Variants of a minibinder against a DNA gyrase inhibitor

The target is a DNA gyrase inhibitor from Bacillota: MNLKVEPLPPCRIAYVRRTGPYGSANAVAMEKVKEWARGQGLLDSSAVLFGIPQDNPQTTPPEQCRYDACIVIPEDYAIGDSASEAYIHEDYFAGGKYAVSIVRHTAEDIRQAWAEIFISLHNSGLQLDNKPIIERYKGELLEDDWCEICVPVL

The starting binder is: SLTREEKKRIFQERIDLLKETAERVREEAEEKNSPYLYIEVEIIEIIIEKLEKLYKRGEYDLIFIDKVAVKLAQMAAKLAILEAENN

Predicted complex (target, then binder):
């Protein structure tokens, strides 16, 4: 497994926030933002989504943990009333430098690859930045189990 | 900024929290007879072993251990989705 350092560009995002224990319910937030994006014609092969756990579950009460399910939107996109009705919020992703690895969300790959990511990070000598880890999903691969794990570095 | 002794104490506390999580997840895996929860326990225990080696070497990187904890929670969420899809 190889880590590739990549600059993630700053971009405009629309997102759904779930507050509560991290778990399978975080997928509900992702499905909500995808459903909204589909209705807006934003969910195509060029779409980029982020899953962003904003809090440390070891030190944040479970009921206060925030998970942001995000989709990148065009800079000139006009967010209409449908966003308010769907509890879609807007923000700006600052971007930055990330160590990126691609994983597949199968039980076997989770068992093997996820333990190895942290070993690789430690051995790389990269200095980690104090920003959230990001799961990045690219549009044409949304139906596949592929995900990019983006760990912020200095 | 935190002193080295403060980082050591906090790093040990984080390891202890992961051990408690592993124990709780193992009990649930046994109760539910869940191969997915056993995978989660296996990964947490591998990570604890690595973190204890860092602790013994005096390496108390709080940002690293924080990222580990977040990623373990994401893993648990994905395994739960996979379990639901196979049942």

All structures and outcomes here are computed predictions, not assay measurements.

For Leu82 to Asp, in the binder's third helix, predicted binding is lower than for the starting design, which serves as the reference. Leucine rests against the target's Thr106 and Ala107, whereas aspartate only grazes them and His105. A short, charged side chain probably covers this patch poorly. Leu82 stays.

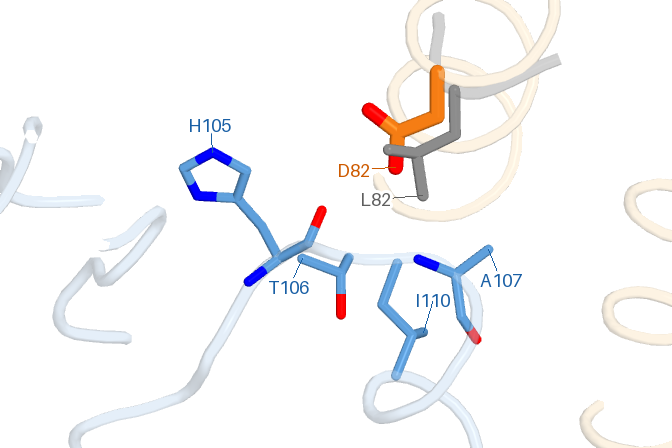
Leu82 to Asp, with the old side chain gray, the new one orange, and target His105, Thr106, Ala107 and Ile110 blue. Only one of the repeated predictions is pictured each time, with dashes for its possible hydrogen bonds; a bond that most other predictions lack is treated as absent in the text.

What Leu54 to Gln does, basically, is sharply reduce predicted binding. This second-helix leucine lies against the target's His122, and with glutamine the binder has no reliable placement. The histidine ring seems to prefer a nonpolar neighbor here, and the mutation is dropped.

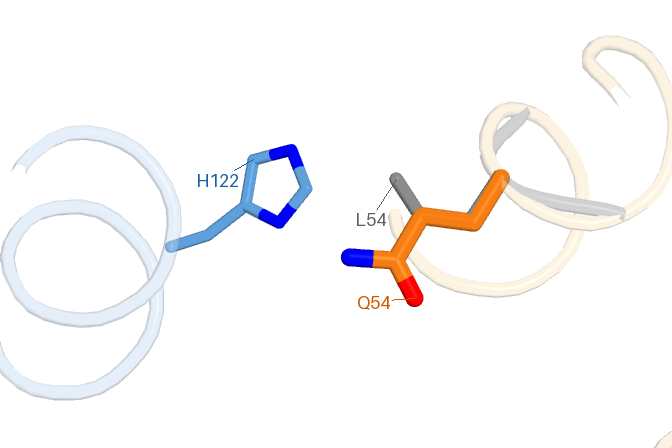
Leu54 to Gln, laid onto the reference's pose, beside target His122.

Lys67 to Glu, in the third helix, greatly weakens modelled binding. Lysine lies along the target's Leu128, Ile133 and Pro152 and hydrogen bonds to the backbone of Lys131. The variant's pose is uncertain, but glutamate is shorter and cannot donate that bond, which may explain the loss. Lys67 stays.

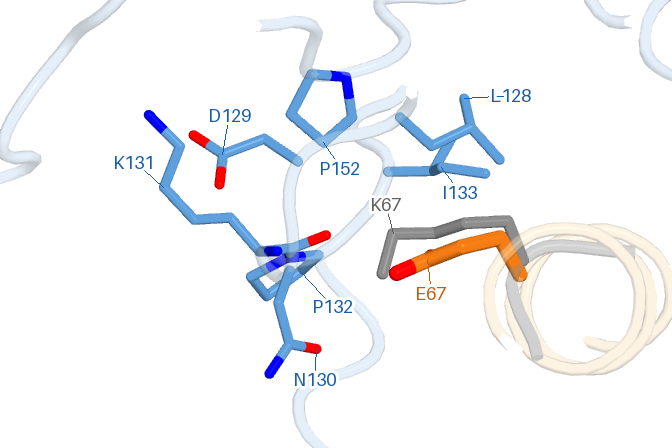
Lys67 to Glu among target Leu128, Lys131, Ile133 and Pro152.

Ile81 to Asp renders the binder far less sticky in the prediction. Near the end of the third helix, isoleucine covers the target's Ser24 and Ala27, while the variant finds no convincing fit. Burying a charge against these small residues is probably costly, so Ile81 is kept.

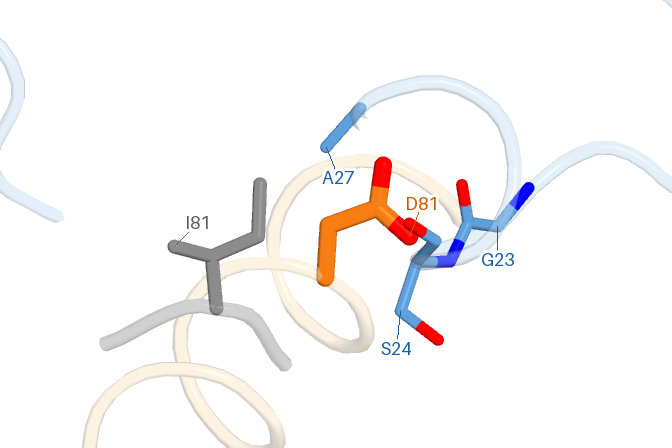
Ile81 to Asp near target Gly23, Ser24 and Ala27.

Should Glu42 be changed to Trp, recognition of the target is expected to deteriorate badly. This second-helix glutamate lies against the target's Arg111 and forms a salt bridge with it. Tryptophan removes the charge and adds bulk, either of which could explain why the complex is no longer modelled with confidence. Glu42 stays.

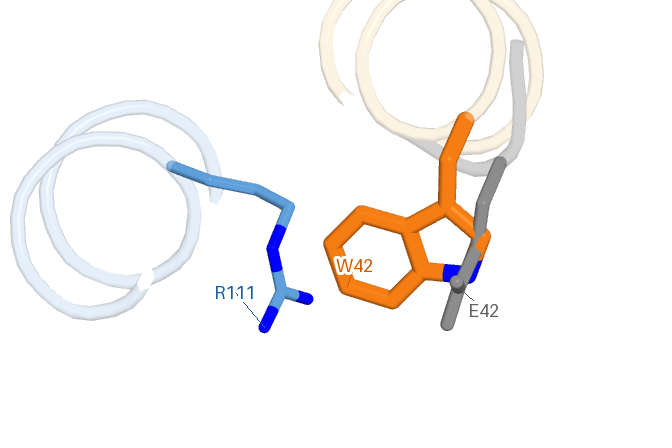
Glu42 to Trp beside target Arg111.

What Leu54 to Lys does to predicted binding is weaken it severely. As with glutamine, no dependable pose remains. Two polar replacements faring alike suggest that leucine's hydrophobic contact with the target's His122 matters, and the reference is unchanged.

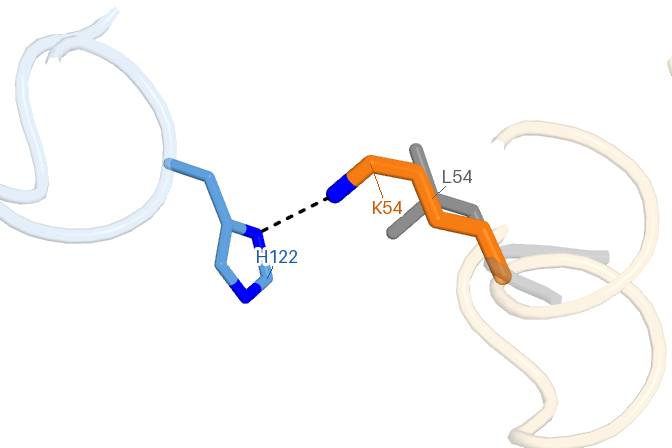
Leu54 to Lys beside target His122.

For Gln74 to Leu, midway along the third helix, predicted binding is much higher. Glutamine touches the target's Pro53, Trp114 and Glu135 and hydrogen bonds to Glu135. Leucine retains contact with Pro53 and Glu135 without that bond. Elsewhere, binder Leu82 gains target His105, and binder Ala73 loses target Tyr22. A nonpolar side chain apparently suits this largely hydrophobic site better than an amide does. This variant becomes the reference.

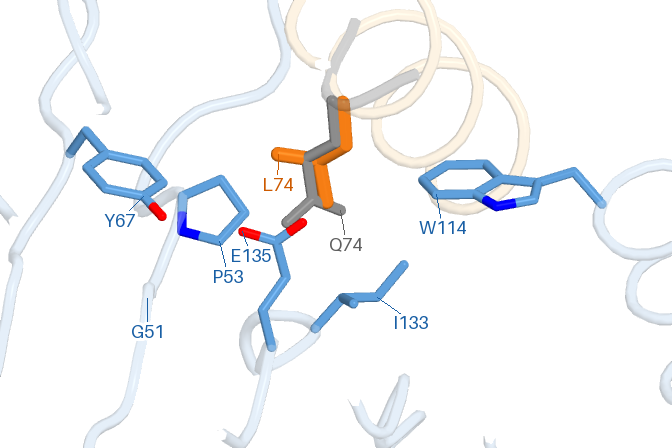
Gln74 to Leu among target Pro53, Tyr67, Trp114, Ile133 and Glu135.

Ile47 to Asn, in essence, cuts predicted binding steeply. The second-helix isoleucine sits against the target's Phe118, and with asparagine the binder cannot be placed reliably. A small polar amide is probably a poor partner for the aromatic ring. Ile47 stays.

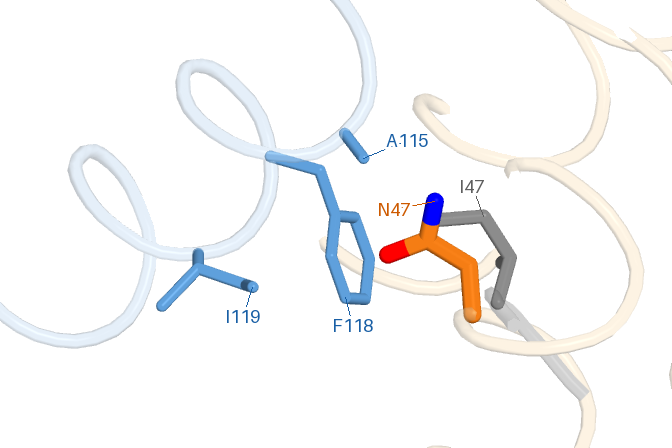
Ile47 to Asn, laid onto the reference's pose, near target Ala115, Phe118 and Ile119.

Asp66 to Asn, in the third helix, weakens modelled binding. Both side chains touch the target's Asn56 and hydrogen bond to it. Binder Ala73 regains target Tyr22 while binder Leu51 loses target Phe118, but these shifts do not clearly explain the decline. Asp66 is kept.

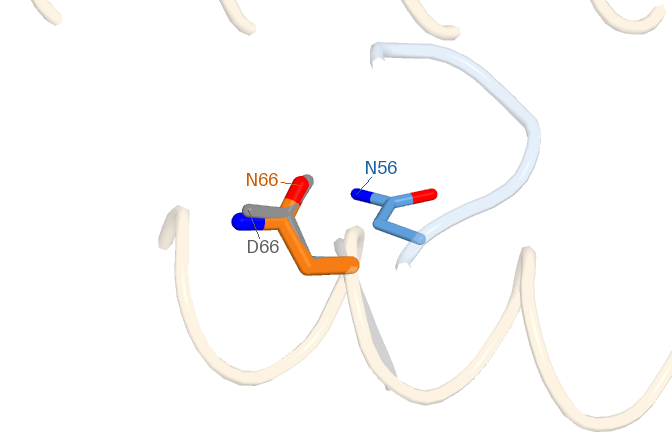
Asp66 to Asn beside target Asn56.

Lys50 to Phe makes the binder stickier in the prediction. On the second helix, lysine meets the target's Phe118 and Ile119, whereas phenylalanine meets Ile119 and His122, plausibly good partners for an aromatic ring. Binder Ile46 and Ile47 gain target Ala115, and binder Ile63 gains target Asn130. In exchange, binder Ile47 and Leu51 lose target Phe118, and binder Lys78 loses its salt bridge to target Glu135. Phe50 joins Leu74 in the reference.

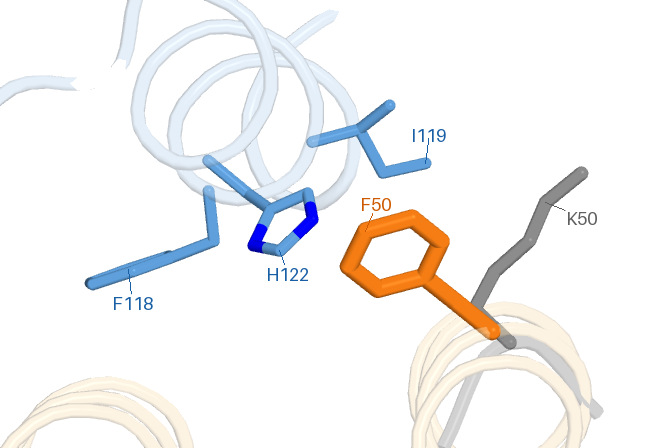
Lys50 to Phe near target Phe118, Ile119 and His122.

Should Arg57 be changed to Lys, recognition is expected to continue about unaltered. Arginine, at the end of the second helix, only brushes the target's His122, and lysine makes no lasting contact. There seems to be little at stake in this peripheral swap, and Arg57 stays.

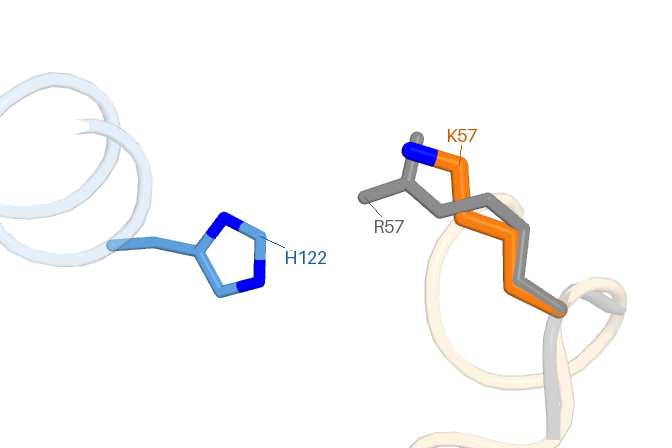
Arg57 to Lys near target His122.

What Ala69 to Tyr does to computed binding is weaken it. Either third-helix residue touches the target's Gln58, but with tyrosine the backbone hydrogen bond between binder Arg14 and that glutamine disappears. The large ring may crowd the target's loop. Ala69 is kept.

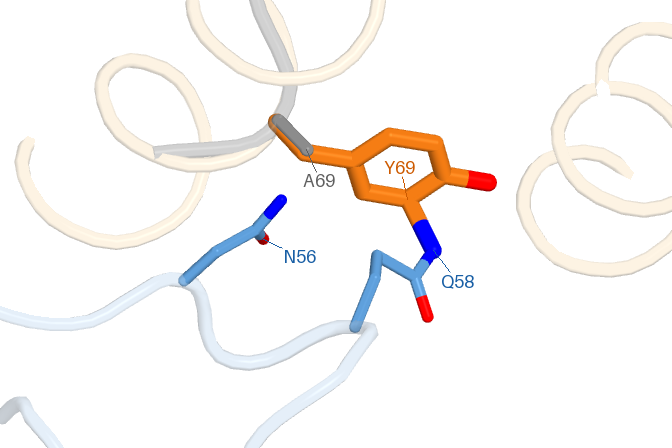
Ala69 to Tyr near target Asn56 and Gln58.

For Lys78 to Arg, in the third helix, predicted binding is roughly steady. Arginine keeps the positive charge and the contacts with the target's His105 and Ile110. It adds a hydrogen bond to His105 without evident benefit, so Lys78 stays.

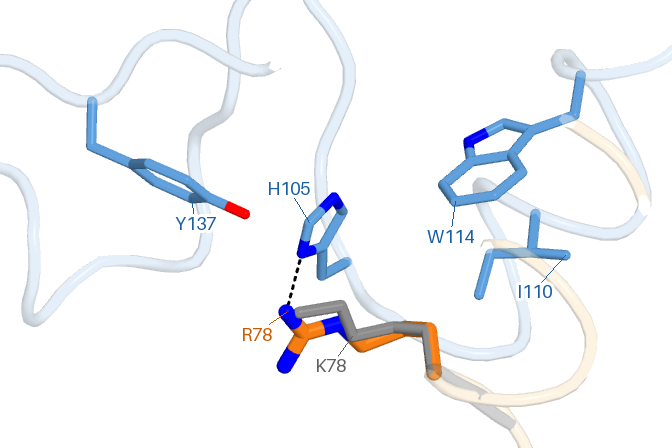
Lys78 to Arg among target His105, Ile110, Trp114 and Tyr137.

What Ile46 to Glu does, basically, is leave predicted binding as it was. Both residues reach the target's Ala115 from the second helix. Binder Ile43 and Ile47 gain target Trp114, while binder Glu42 loses its salt bridge to target Arg111, changes that may offset each other. The reference keeps Ile46.

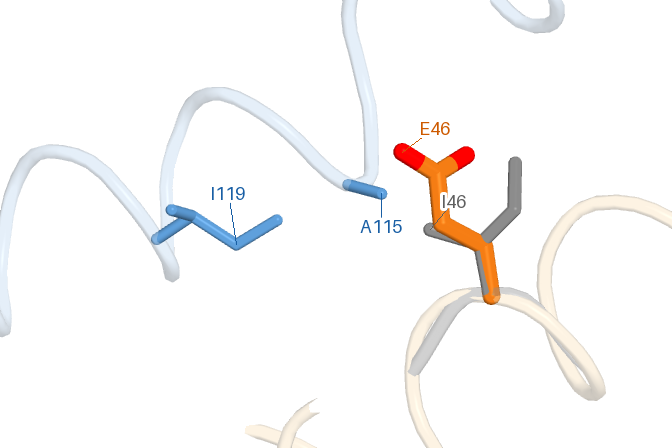
Ile46 to Glu near target Ala115 and Ile119.

Leu74 to Phe in the binder leaves modelled binding about as is. Both side chains contact the target's Pro53, Tyr67 and Glu135, consistent with a site that accepts hydrophobic residues of either size. Binder Lys78 gains contact with target Trp114, a salt bridge to Glu135 and a hydrogen bond to Tyr137, with no clear net advantage. Leu74 stays.

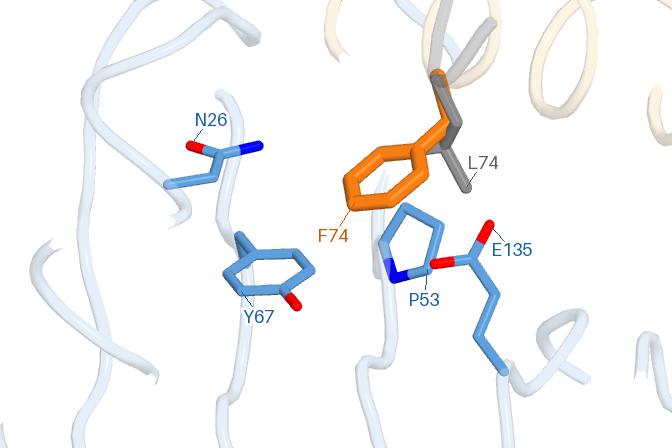
Leu74 to Phe among target Asn26, Pro53, Tyr67 and Glu135.

Lys71 to Gly renders the binder stickier toward the target, as computed. This third-helix lysine lies against the target's Trp114, Phe118 and Ile149 and forms a salt bridge with Glu135, while glycine scarcely reaches Trp114, Phe118 and Ile133. Binder Val70 gains target Ile133, and binder Lys78 trades target His105 for Trp114 and Glu135. Binder Leu74 and Met75 lose target Tyr67 and Ile110, respectively.

Glycine usually destabilizes a helix, and the contacts alone do not explain the gain. Possibly a charged side chain among these hydrophobic residues costs more than its salt bridge returns. Gly71 is carried into the reference.

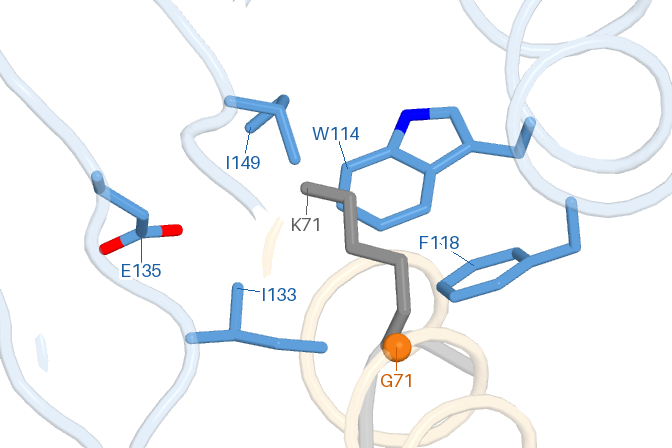
Lys71 to Gly among target Trp114, Phe118, Ile133, Glu135 and Ile149.

Should Asp66 be changed to His, recognition is expected to stay much the same. Histidine touches the target's Asn56 without aspartate's hydrogen bond. Binder Ala73 gains target Tyr22, binder Val70 loses target Asn56, and binder Lys78 shifts its packing from target Glu135 to His105. In this background neither the negative charge nor the bond appears essential, which leaves the asparagine result unexplained. Asp66 stays.

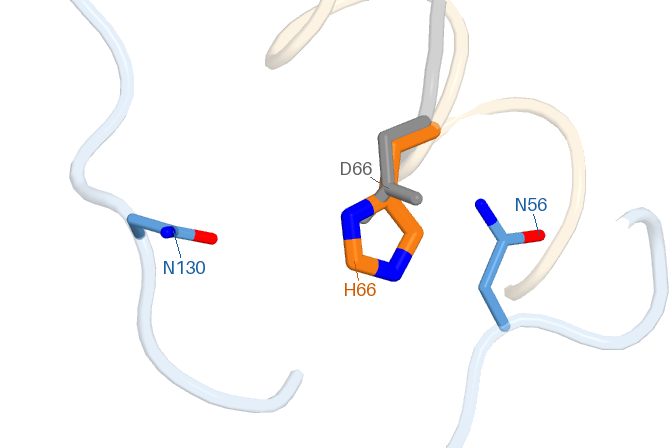
Asp66 to His near target Asn56 and Asn130.

What Ala73 to Lys does to predicted binding is leave it essentially as is. From the third helix, lysine keeps alanine's contact with the target's Pro57 and also reaches Tyr22, while binder Val70 trades target Asn56 for Pro57. The site seems to have room for a longer side chain without rewarding it, and Ala73 is kept.

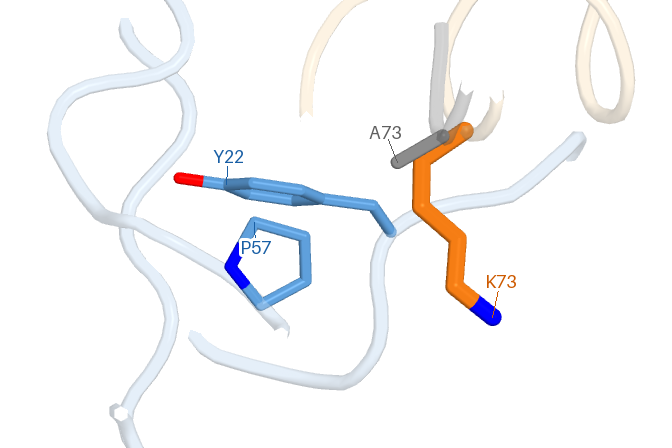
Ala73 to Lys near target Tyr22 and Pro57.

The best design overall carries Lys50 to Phe, Lys71 to Gly and Gln74 to Leu. Its interface is modelled with confidence, and its predicted binding is far better than that of the start.

Its sequence is: SLTREEKKRIFQERIDLLKETAERVREEAEEKNSPYLYIEVEIIEIIIEFLEKLYKRGEYDLIFIDKVAVGLALMAAKLAILEAENN

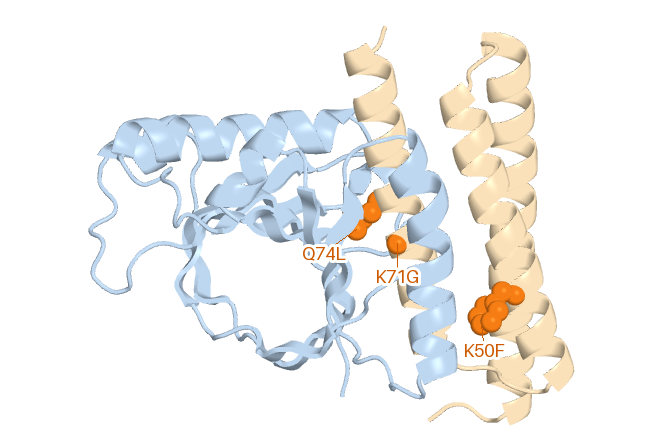
The whole final complex, with the target pale blue, the binder pale orange and the side chains that differ from the start as orange spheres.

The predictions favor a mostly hydrophobic face on the binder's second and third helices. Position 74 does best with leucine or phenylalanine against the target's Pro53 and its neighbors, and at position 71 glycine is preferred to lysine beside target Trp114 and Phe118. An aromatic residue at 50 and leucine at 54 suit the target's Ile119 and His122 patch. Binder Ile47, Ile81 and Leu82 are best left nonpolar, facing target Ala115, Ser24 and Ala27, and His105 to Ala107, respectively.

Among charged residues, the predictions favor keeping binder Lys67 for the backbone of target Lys131 and binder Glu42 opposite target Arg111. Binder positions 46, 57, 73 and 78 tolerate the one replacement tried at each, and 66 tolerates histidine but fares worse with asparagine. The changes to avoid, as modelled, are polar or charged residues at 47, 54, 81 and 82, a charge reversal at 67, and bulky rings at 42 and 69.